# Mutating a nanobody against a UrcA family protein

The target was a UrcA family protein from Novosphingobium sp. 17-62-19: MKFAAALTVAALHLHANAGAREQPATDAEREQAGDTYIGCQIEKARRLDDGLSDAMTIGRAIAASCRTEMENLARVLAKGEKRDRVRLLVIDRLASHAAQDASVVVLLERKRRTDPGMRQ

The starting binder was a nanobody (VHH): QVQLVESGGGLVQPGGSLRLSCAASGFTEYIKNVAWFRQAPGKEREGVSWLRTDDGTTTYVDSVKDRFTISRHNANNTVYLQMNMLKPEDTAIYYCAASALEGKFKEELFYQYWGQGTQVTVSS

Here is the predicted structure of the unmutated complex.
Amino acid sequence: MKFAAALTVAALHLHANAGAREQPATDAEREQAGDTYIGCQIEKARRLDDGLSDAMTIGRAIAASCRTEMENLARVLAKGEKRDRVRLLVIDRLASHAAQDASVVVLLERKRRTDPGMRQ
Amino acid sequence: QVQLVESGGGLVQPGGSLRLSCAASGFTEYIKNVAWFRQAPGKEREGVSWLRTDDGTTTYVDSVKDRFTISRHNANNTVYLQMNMLKPEDTAIYYCAASALEGKFKEELFYQYWGQGTQVTVSS
């Protein structure tokens, strides 16, 4: 087993009551996973948006293209969770919103292209 | 990268008011949910108030409804929690949190970005 001493509070935690359970994600781990997921969505929005398709159509394509990043985010958010059902719930909730998440990114990226003053 | 910094905590008498601020920086335009959570001594952290950035919808836990108001000021990327009619039970560390996920997520494990917290103490 690897101690993620720089990434977890568990190195100090002399309070692991549930045996071999993973430690919760650190703030840095959650932030990095979030940035990676939204970064994928932004990159794909820029590459896939033809300016003609509706945002949800593009959003579905982005969701498919960023599935690995979404699943990694779900894993990180649920890291250290005792119950497999809760971990699966997190994955299910992110997956069920993935296309909608991405369609909002498409619309925000369209706005940035048409309003240079808002890019800052 | 999104960074959140809370301020405005302090000591206040019962019945008093405080306004908490959460200043956000970085890639804030992709934030879809902002929330306040709190953790009282010896208790688990709990959600207090939530705001959807796309349509401005706000929600509150029942115990603070009609006393607390979450709001957002887009020009300075700051979210506020106005707390009125404060009670000793409101004593806690208050955290600002943000999520880049579209759904209406109230549970803290859907929030990627967290501030360091600000102490609110309500006592005589």

The site was a helical surface with hydrophobic side chains, including Ile38, Leu94 and Val104, among charged ones such as Asp35, Arg93 and Asp101. The binder met it with two loops, CDR1 (through positions 30 and 32) and CDR3 (through positions from 100 to 113). Numbering is sequential along each chain and follows no antibody scheme.

All structures and binding outcomes described here were computed, not measured.

## Trial 1: p.Tyr30Ile/p.Leu101Asn

Binder Tyr30 lay against target Ile38, Ile42, Val105 and Leu108 and hydrogen-bonded to Glu109, while binder Leu101 touched target Tyr37 and Leu94. Once p.Tyr30Ile/p.Leu101Asn was in the sequence, predicted affinity was essentially unchanged, and the starting design remained the current lead.

Ile30 reached only target Ile38. Asn101 kept the leucine's partners and added a hydrogen bond to target Asp101, which, with a new salt bridge elsewhere, may have offset the losses.

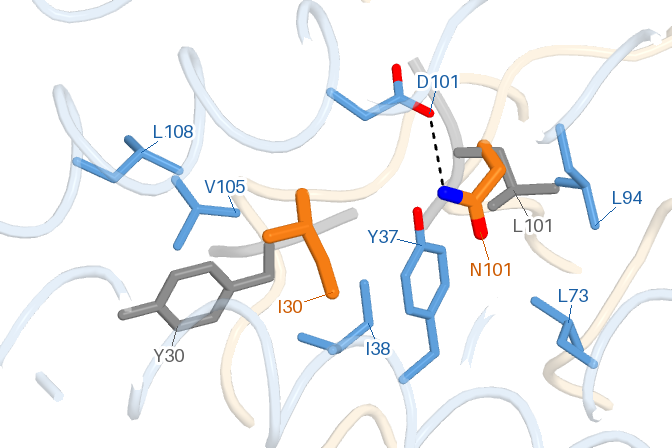
Mutations p.Tyr30Ile/p.Leu101Asn near target Tyr37, Ile38 and Asp101, with old side chains gray, new ones orange and target residues blue. Throughout, dashed lines are the polar contacts of just the one model drawn; the text goes by what most predictions agree on, which may be fewer bonds.

## Trial 2: p.Lys32Phe/p.Ala100Ser

Binder Lys32 rested on target Val104, and binder Ala100 on target Ile38. Modelling suggested that p.Lys32Phe/p.Ala100Ser enhanced recognition of the target, and both mutations were carried forward.

Phe32 covered target Leu108 as well as Val104, whereas Ser100 only grazed the surface. A ring probably suited this hydrophobic patch better than a charged chain, although neither mutation was tested alone.

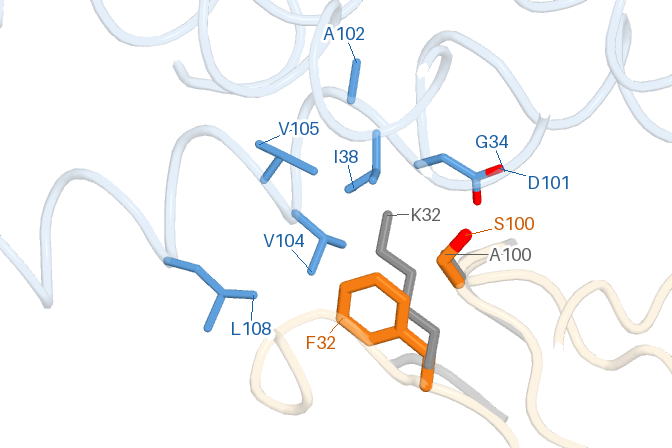
Mutations p.Lys32Phe/p.Ala100Ser near target Ile38, Val104 and Leu108.

## Trial 3: p.Tyr30Lys/p.Gly103Asp

Binder Tyr30 covered the patch around target Ile38, and the backbone of binder Gly103 hydrogen-bonded to target Asp101. With p.Tyr30Lys/p.Gly103Asp, the modelled association seemed to deteriorate sharply relative to the current lead.

The variant could not be placed reliably on the target. A charge on the hydrophobic patch and an acid beside target Asp101 were both plausible causes.

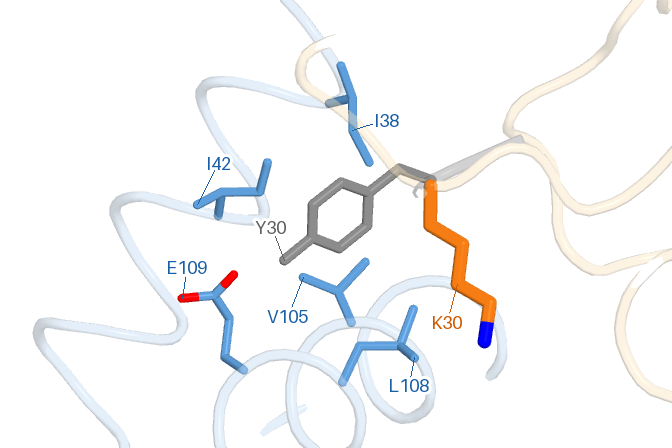
Mutation p.Tyr30Lys, laid onto the earlier pose, near target Ile38, Ile42 and Glu109.

## Trial 4: p.Glu102Ala

Binder Glu102 hydrogen-bonded to target Gln100 and, through its backbone, to Asp101, but held its negative charge close to that aspartate. The p.Glu102Ala variant gained predicted affinity and became the current lead.

Ala102 still nestled against target Asp101 and Val104, and binder Glu107 formed a salt bridge with target Arg93. Relief of charge repulsion probably outweighed the lost hydrogen bonds.

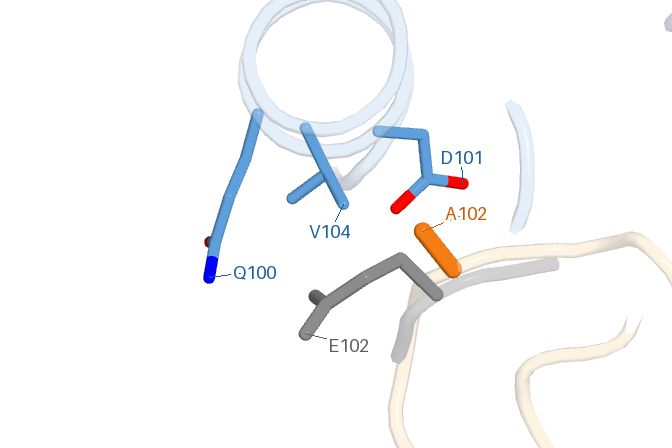
Mutation p.Glu102Ala near target Gln100, Asp101 and Val104.

## Trial 5: p.Leu101Phe/p.Phe105Asn

Binder Leu101 touched target Tyr37 and Leu94, and binder Phe105 lay across target Arg93, Leu94 and His97. As a variant of the current lead, p.Leu101Phe/p.Phe105Asn was predicted to be a much weaker binder.

Phe101 additionally reached target Leu73 and Leu77, but Asn105 offered only a hydrogen bond to target Arg93, and binder Gly103 lost its backbone bond. Either removal of the ring at 105 or crowding at 101 could have been responsible.

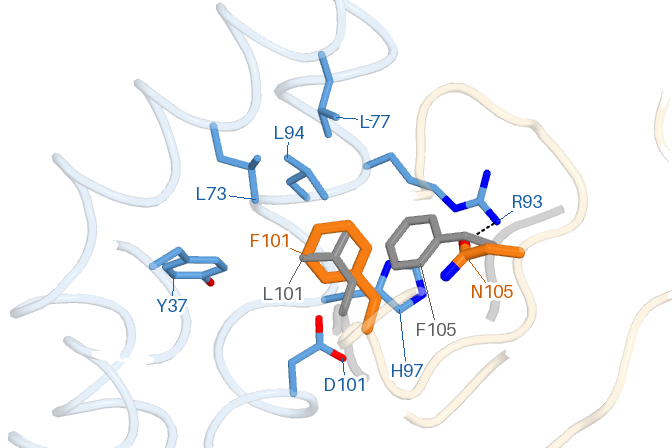
Mutations p.Leu101Phe/p.Phe105Asn near target Tyr37, Arg93 and Leu94.

## Trial 6: p.Tyr30Trp/p.Gly103His

Binder Tyr30 and Gly103 hydrogen-bonded to target Glu109 and Asp101, respectively. The computed effect of p.Tyr30Trp/p.Gly103His on binding, judged against the current lead, was a large reduction.

Trp30 spread over the hydrophobic patch, but both hydrogen bonds disappeared, His103 scarcely met the target, and the binder shifted. The two larger side chains may not have fitted the earlier arrangement together.

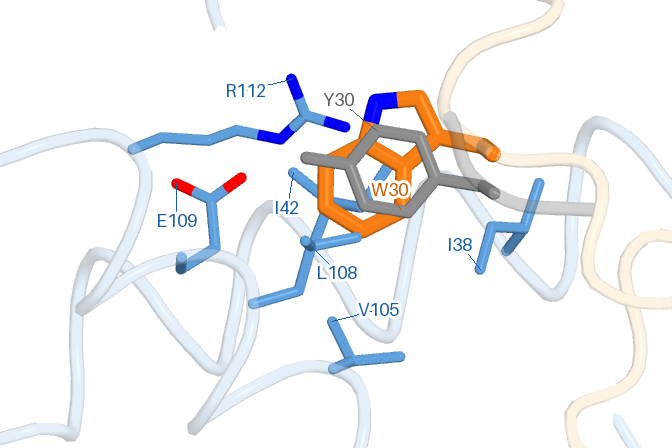
Mutation p.Tyr30Trp near target Ile38, Val105 and Glu109.

## Trial 7: p.Gly103Arg/p.Tyr111Phe

Binder Gly103 engaged target Asp101 through its backbone, and binder Tyr111 brushed target Arg30. Once p.Gly103Arg/p.Tyr111Phe was in the sequence, expected affinity stayed about level, and the current lead was retained.

Arg103 kept the backbone bond, so glycine was not required for it. Its new contact with target His97 may have been cancelled by repulsion from target Arg93. Phe111 remained peripheral.

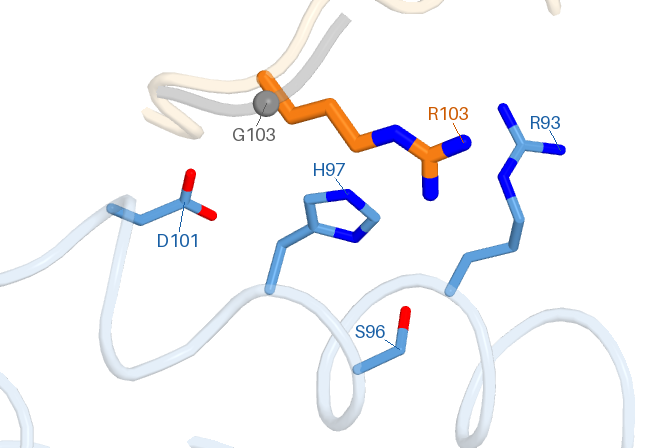
Mutation p.Gly103Arg near target Arg93, His97 and Asp101.

## Trial 8: p.Glu107Asp/p.Leu109Val

Binder Glu107 formed a salt bridge with target Arg93, and binder Leu109 touched target Val90. The model suggested that p.Glu107Asp/p.Leu109Val hindered recognition of the target.

Val109 preserved its contact, but Asp107 had no stable partner, probably because it was one methylene shorter. A salt bridge between binder Glu29 and target Arg112 also vanished.

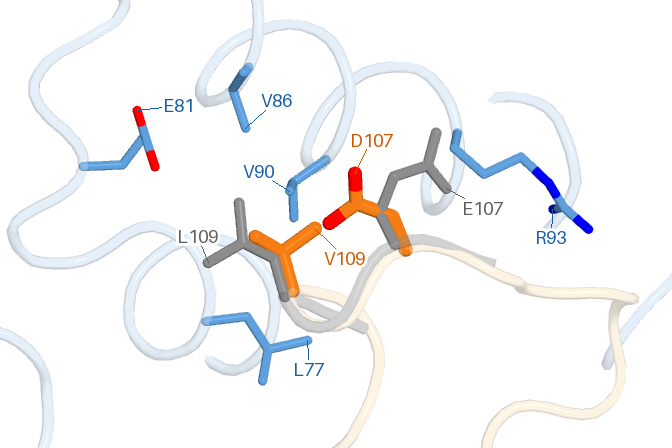
Mutations p.Glu107Asp/p.Leu109Val near target Val86, Val90 and Arg93.

## Trial 9: p.Phe32Ile/p.Gln112Asp

Binder Phe32 rested on target Val104, while binder Gln112 skimmed several target residues, including Asp27, Arg30 and Glu31. With p.Phe32Ile/p.Gln112Asp, the predicted association seemed to deteriorate greatly.

Ile32 kept the valine contact and Asp112 remained loosely engaged, so the contacts explained little. Losing the broad ring, or placing an acid near target Glu31, might have contributed.

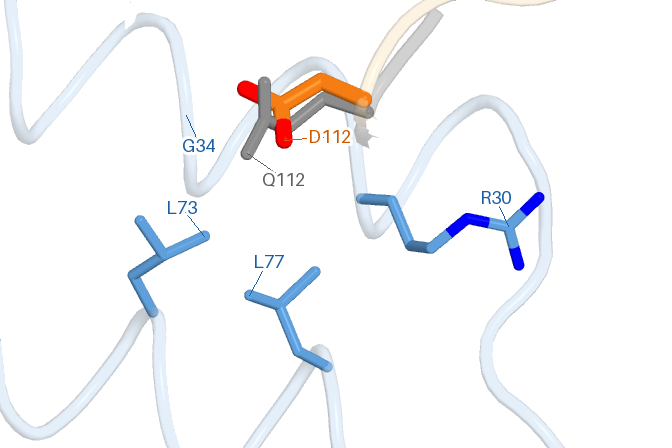
Mutation p.Gln112Asp near target Arg30, Gly34 and Leu73.

## Trial 10: p.Tyr30Leu/p.Gln112Met

Binder Tyr30 contacted target Ile38, Ile42, Leu108 and Glu109, whereas binder Gln112 made only glancing contacts. The p.Tyr30Leu/p.Gln112Met variant lost much of its predicted affinity.

Met112 settled against target Arg30 and Leu73, but Leu30 retained only the two isoleucines. Hydrophobicity alone apparently could not replace the tyrosine's reach and hydrogen bond, though the methionine's part was not isolated.

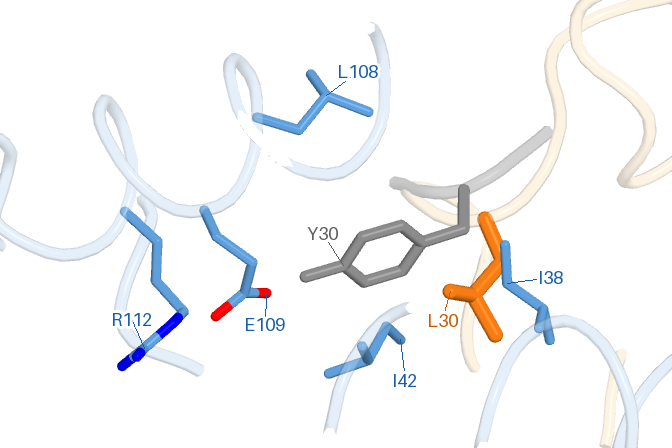
Mutation p.Tyr30Leu near target Ile38, Ile42 and Glu109.

## Trial 11: p.Phe105Tyr/p.Gln112Tyr

Binder Phe105 lay on target Arg93, Leu94 and His97, and binder Gln112 hovered near target Arg30, Gly34 and Leu77. As a variant of the current lead, p.Phe105Tyr/p.Gln112Tyr was computed to be a stronger binder, and it took over.

Tyr105 kept a ring against target Arg93 and Leu94 and hydrogen-bonded to target Asp101. Tyr112 turned those three loose approaches into close contacts. Both the added hydroxyl and the better-filled space plausibly helped.

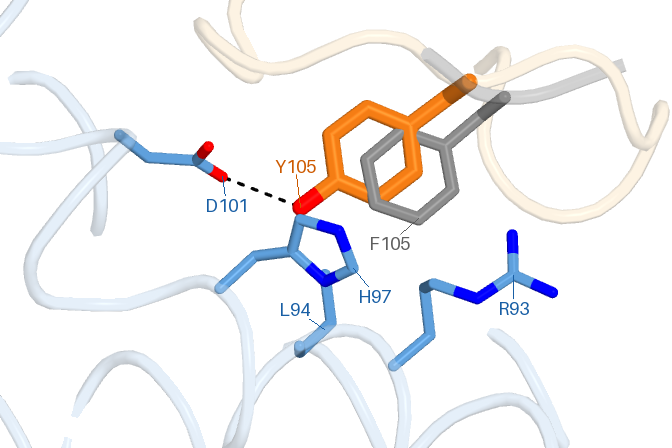
Mutation p.Phe105Tyr near target Arg93, Leu94 and Asp101.

## Trial 12: p.Ser99Ile/p.Leu109Ala

Binder Ser99 had no lasting contact with the target, and binder Leu109 touched target Val90. The predicted effect of p.Ser99Ile/p.Leu109Ala on binding was an improvement over the current lead, and both mutations were kept.

Ile99 also stayed off the interface, and Ala109 hardly reached it. Binder Glu107 exchanged its salt bridge for contact with target Val86, while binder Phe110 traded target Leu94 for Leu89. The contacts gave no clear explanation, but CDR3 may have settled differently.

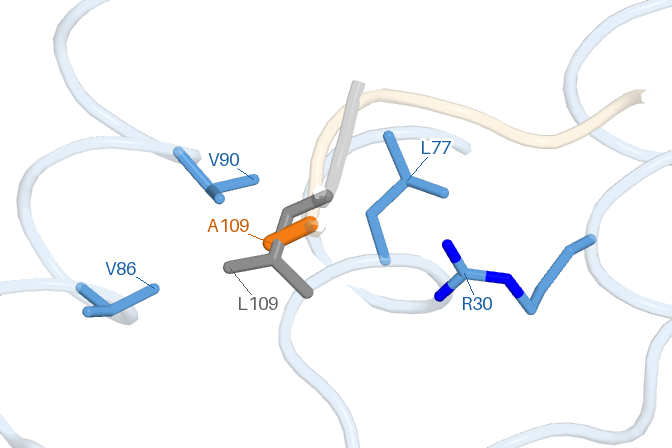
Mutation p.Leu109Ala near target Leu77, Val86 and Val90.

## Trial 13: p.Tyr30Gln/p.Tyr111His

Binder Tyr30 still spanned the hydrophobic patch and target Glu109, and binder Tyr111 grazed target Arg30. Once p.Tyr30Gln/p.Tyr111His was in the sequence, predicted affinity was far lower.

No dependable model of the complex emerged. Because position 111 was peripheral, replacing the ring at 30 with a flexible polar chain was the likelier cause.

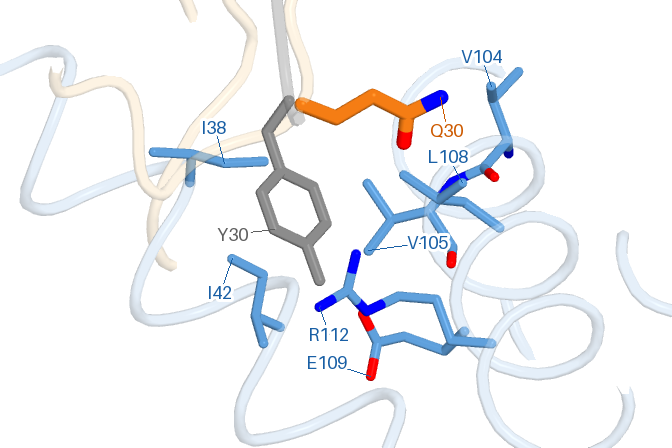
Mutation p.Tyr30Gln, laid onto the earlier pose, near target Ile38, Leu108 and Glu109.

## Trial 14: p.Phe110Ile

Binder Phe110 sat against target Leu89, Val90 and Arg93. Modelling suggested that p.Phe110Ile did not appreciably affect recognition, and it was not adopted.

Ile110 held only target Val90, but binder Gly103 regained its bond to target Asp101 and binder Tyr105 reached target His97. These adjustments may have compensated for the smaller side chain.

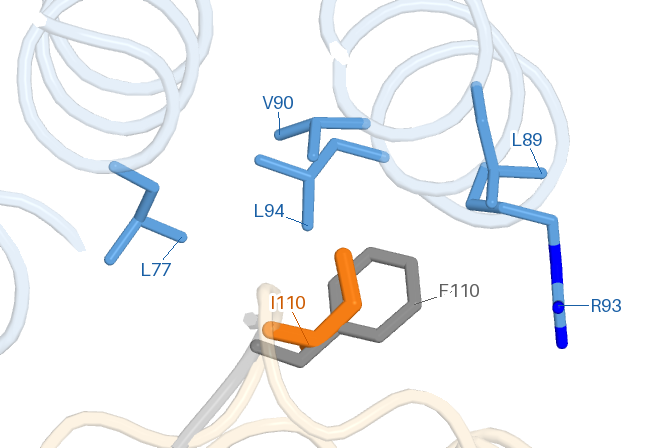
Mutation p.Phe110Ile near target Leu89, Val90 and Arg93.

## Trial 15: p.Tyr30Trp/p.Phe32Leu

Binder Tyr30 hydrogen-bonded to target Glu109, and binder Phe32 covered target Val104, Val105 and Leu108. With p.Tyr30Trp/p.Phe32Leu, the modelled association seemed to hold, leaving the current lead in place.

Trp30 lacked the hydrogen bond but lay across target Ile38, Ile42, Val105, Leu108 and Glu109, perhaps making up for a nearly disengaged Leu32. Tryptophan could thus be tolerated, suggesting that the loss in trial 6 involved His103 or the different background.

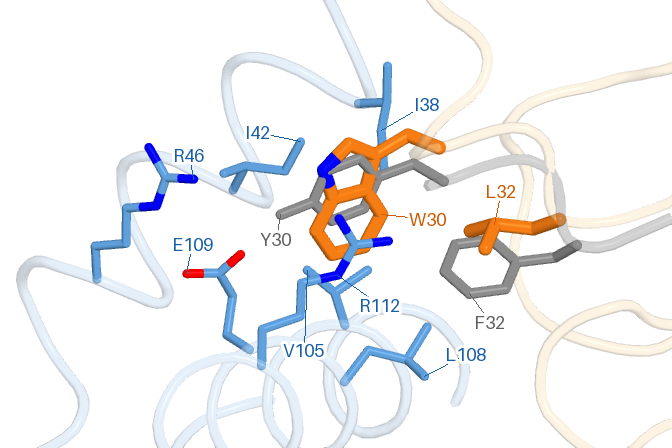
Mutations p.Tyr30Trp/p.Phe32Leu near target Ile38, Val105 and Leu108.

## Trial 16: p.Ala102Arg/p.Ala109Asp

Binder Ala102 abutted target Asp101 and Val104, and binder Ala109 lightly touched target Leu77, Val86 and Val90. The p.Ala102Arg/p.Ala109Asp variant lost a great deal of predicted affinity.

Its position on the target was uncertain. Arginine may have been too bulky despite its complementary charge, or aspartate too costly to strip of water among hydrophobic neighbors.

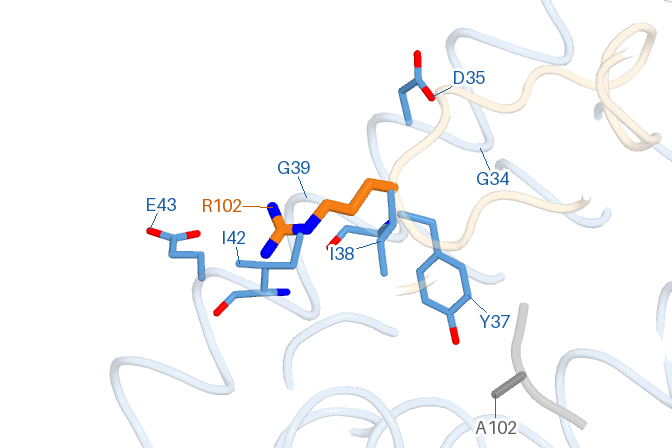
Mutation p.Ala102Arg, laid onto the earlier pose, with target Asp35, Tyr37 and Ile38.

## Trial 17: p.Glu108Phe

Binder Glu108 had no consistent partner on the target. As a variant of the current lead, p.Glu108Phe was predicted to bind about equally well and was not carried forward.

Phe108 merely brushed target Arg30, so the position probably faced mostly solvent. New polar contacts to target Arg46 and Arg83 elsewhere brought no evident benefit.

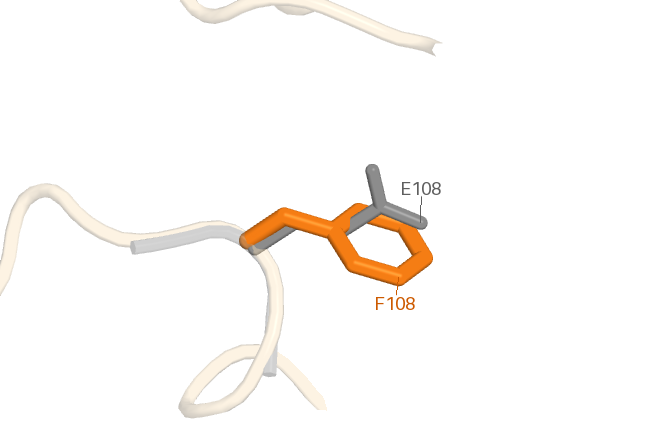
Mutation p.Glu108Phe, with no target residue close enough to be drawn.

## Trial 18: p.Tyr112Phe/p.Tyr113Ser

Binder Tyr112 contacted target Arg30, Glu31, Gly34, Leu73 and Leu77, while binder Tyr113 lay on target Glu31 and hydrogen-bonded to Asp35. The computed effect of p.Tyr112Phe/p.Tyr113Ser on binding, judged against the current lead, was a large reduction.

Phe112 lost both leucines, and Ser113 lost the hydrogen bond, presumably because its hydroxyl could not reach as far. Either change may have loosened this end of CDR3.

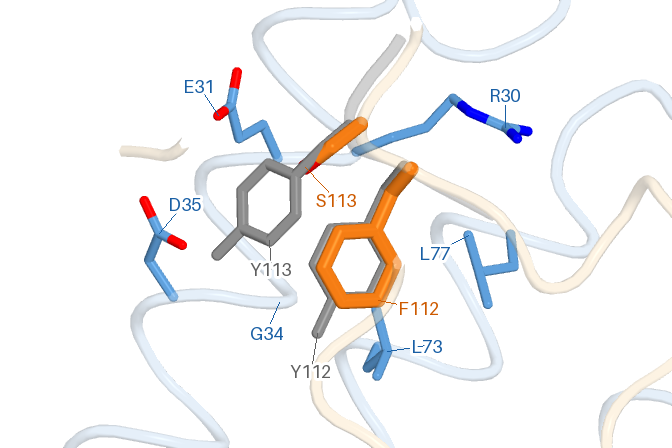
Mutations p.Tyr112Phe/p.Tyr113Ser near target Glu31, Asp35, Leu73 and Leu77.

## The final design

The best design came from trial 12 and carried p.Lys32Phe/p.Ser99Ile/p.Ala100Ser/p.Glu102Ala/p.Phe105Tyr/p.Leu109Ala/p.Gln112Tyr. It was predicted to bind far better than the starting nanobody.

Its sequence was: QVQLVESGGGLVQPGGSLRLSCAASGFTEYIFNVAWFRQAPGKEREGVSWLRTDDGTTTYVDSVKDRFTISRHNANNTVYLQMNMLKPEDTAIYYCAAISLAGKYKEEAFYYYWGQGTQVTVSS

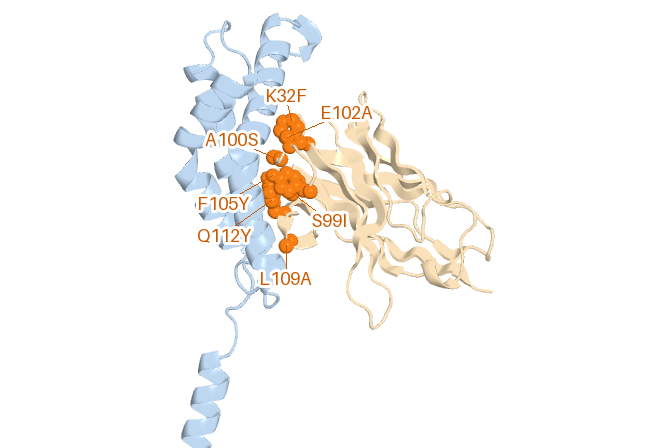
The final complex, with the target pale blue, the binder pale orange and side chains that differ from the start as orange spheres.

## What the target wants from a binder

In CDR1, the predictions favored aromatic rings on the hydrophobic patch: binder Tyr30 over target Ile38, Ile42 and Leu108, with a hydrogen bond to Glu109, and binder Phe32 over target Val104, Val105 and Leu108.

In CDR3, they favored tyrosines at 105 and 113, hydrogen-bonded to target Asp101 and Asp35, and another at 112, spanning target Arg30 to Leu77. Binder Leu101 covered target Tyr37 and Leu94, and a small, uncharged residue suited binder position 102. Ile99 and Ala109 were favored as a pair, while position 110 accepted either phenylalanine or isoleucine.

The clearest thing to avoid was an acid at binder position 102, beside target Asp101. The predictions also disfavored most variants lacking a ring at binder position 30, and those with aspartate at 103, 107, 109 or 112, arginine at 102, or a small polar residue at 105 or 113. Each of these came with a second mutation, so their individual costs remained uncertain.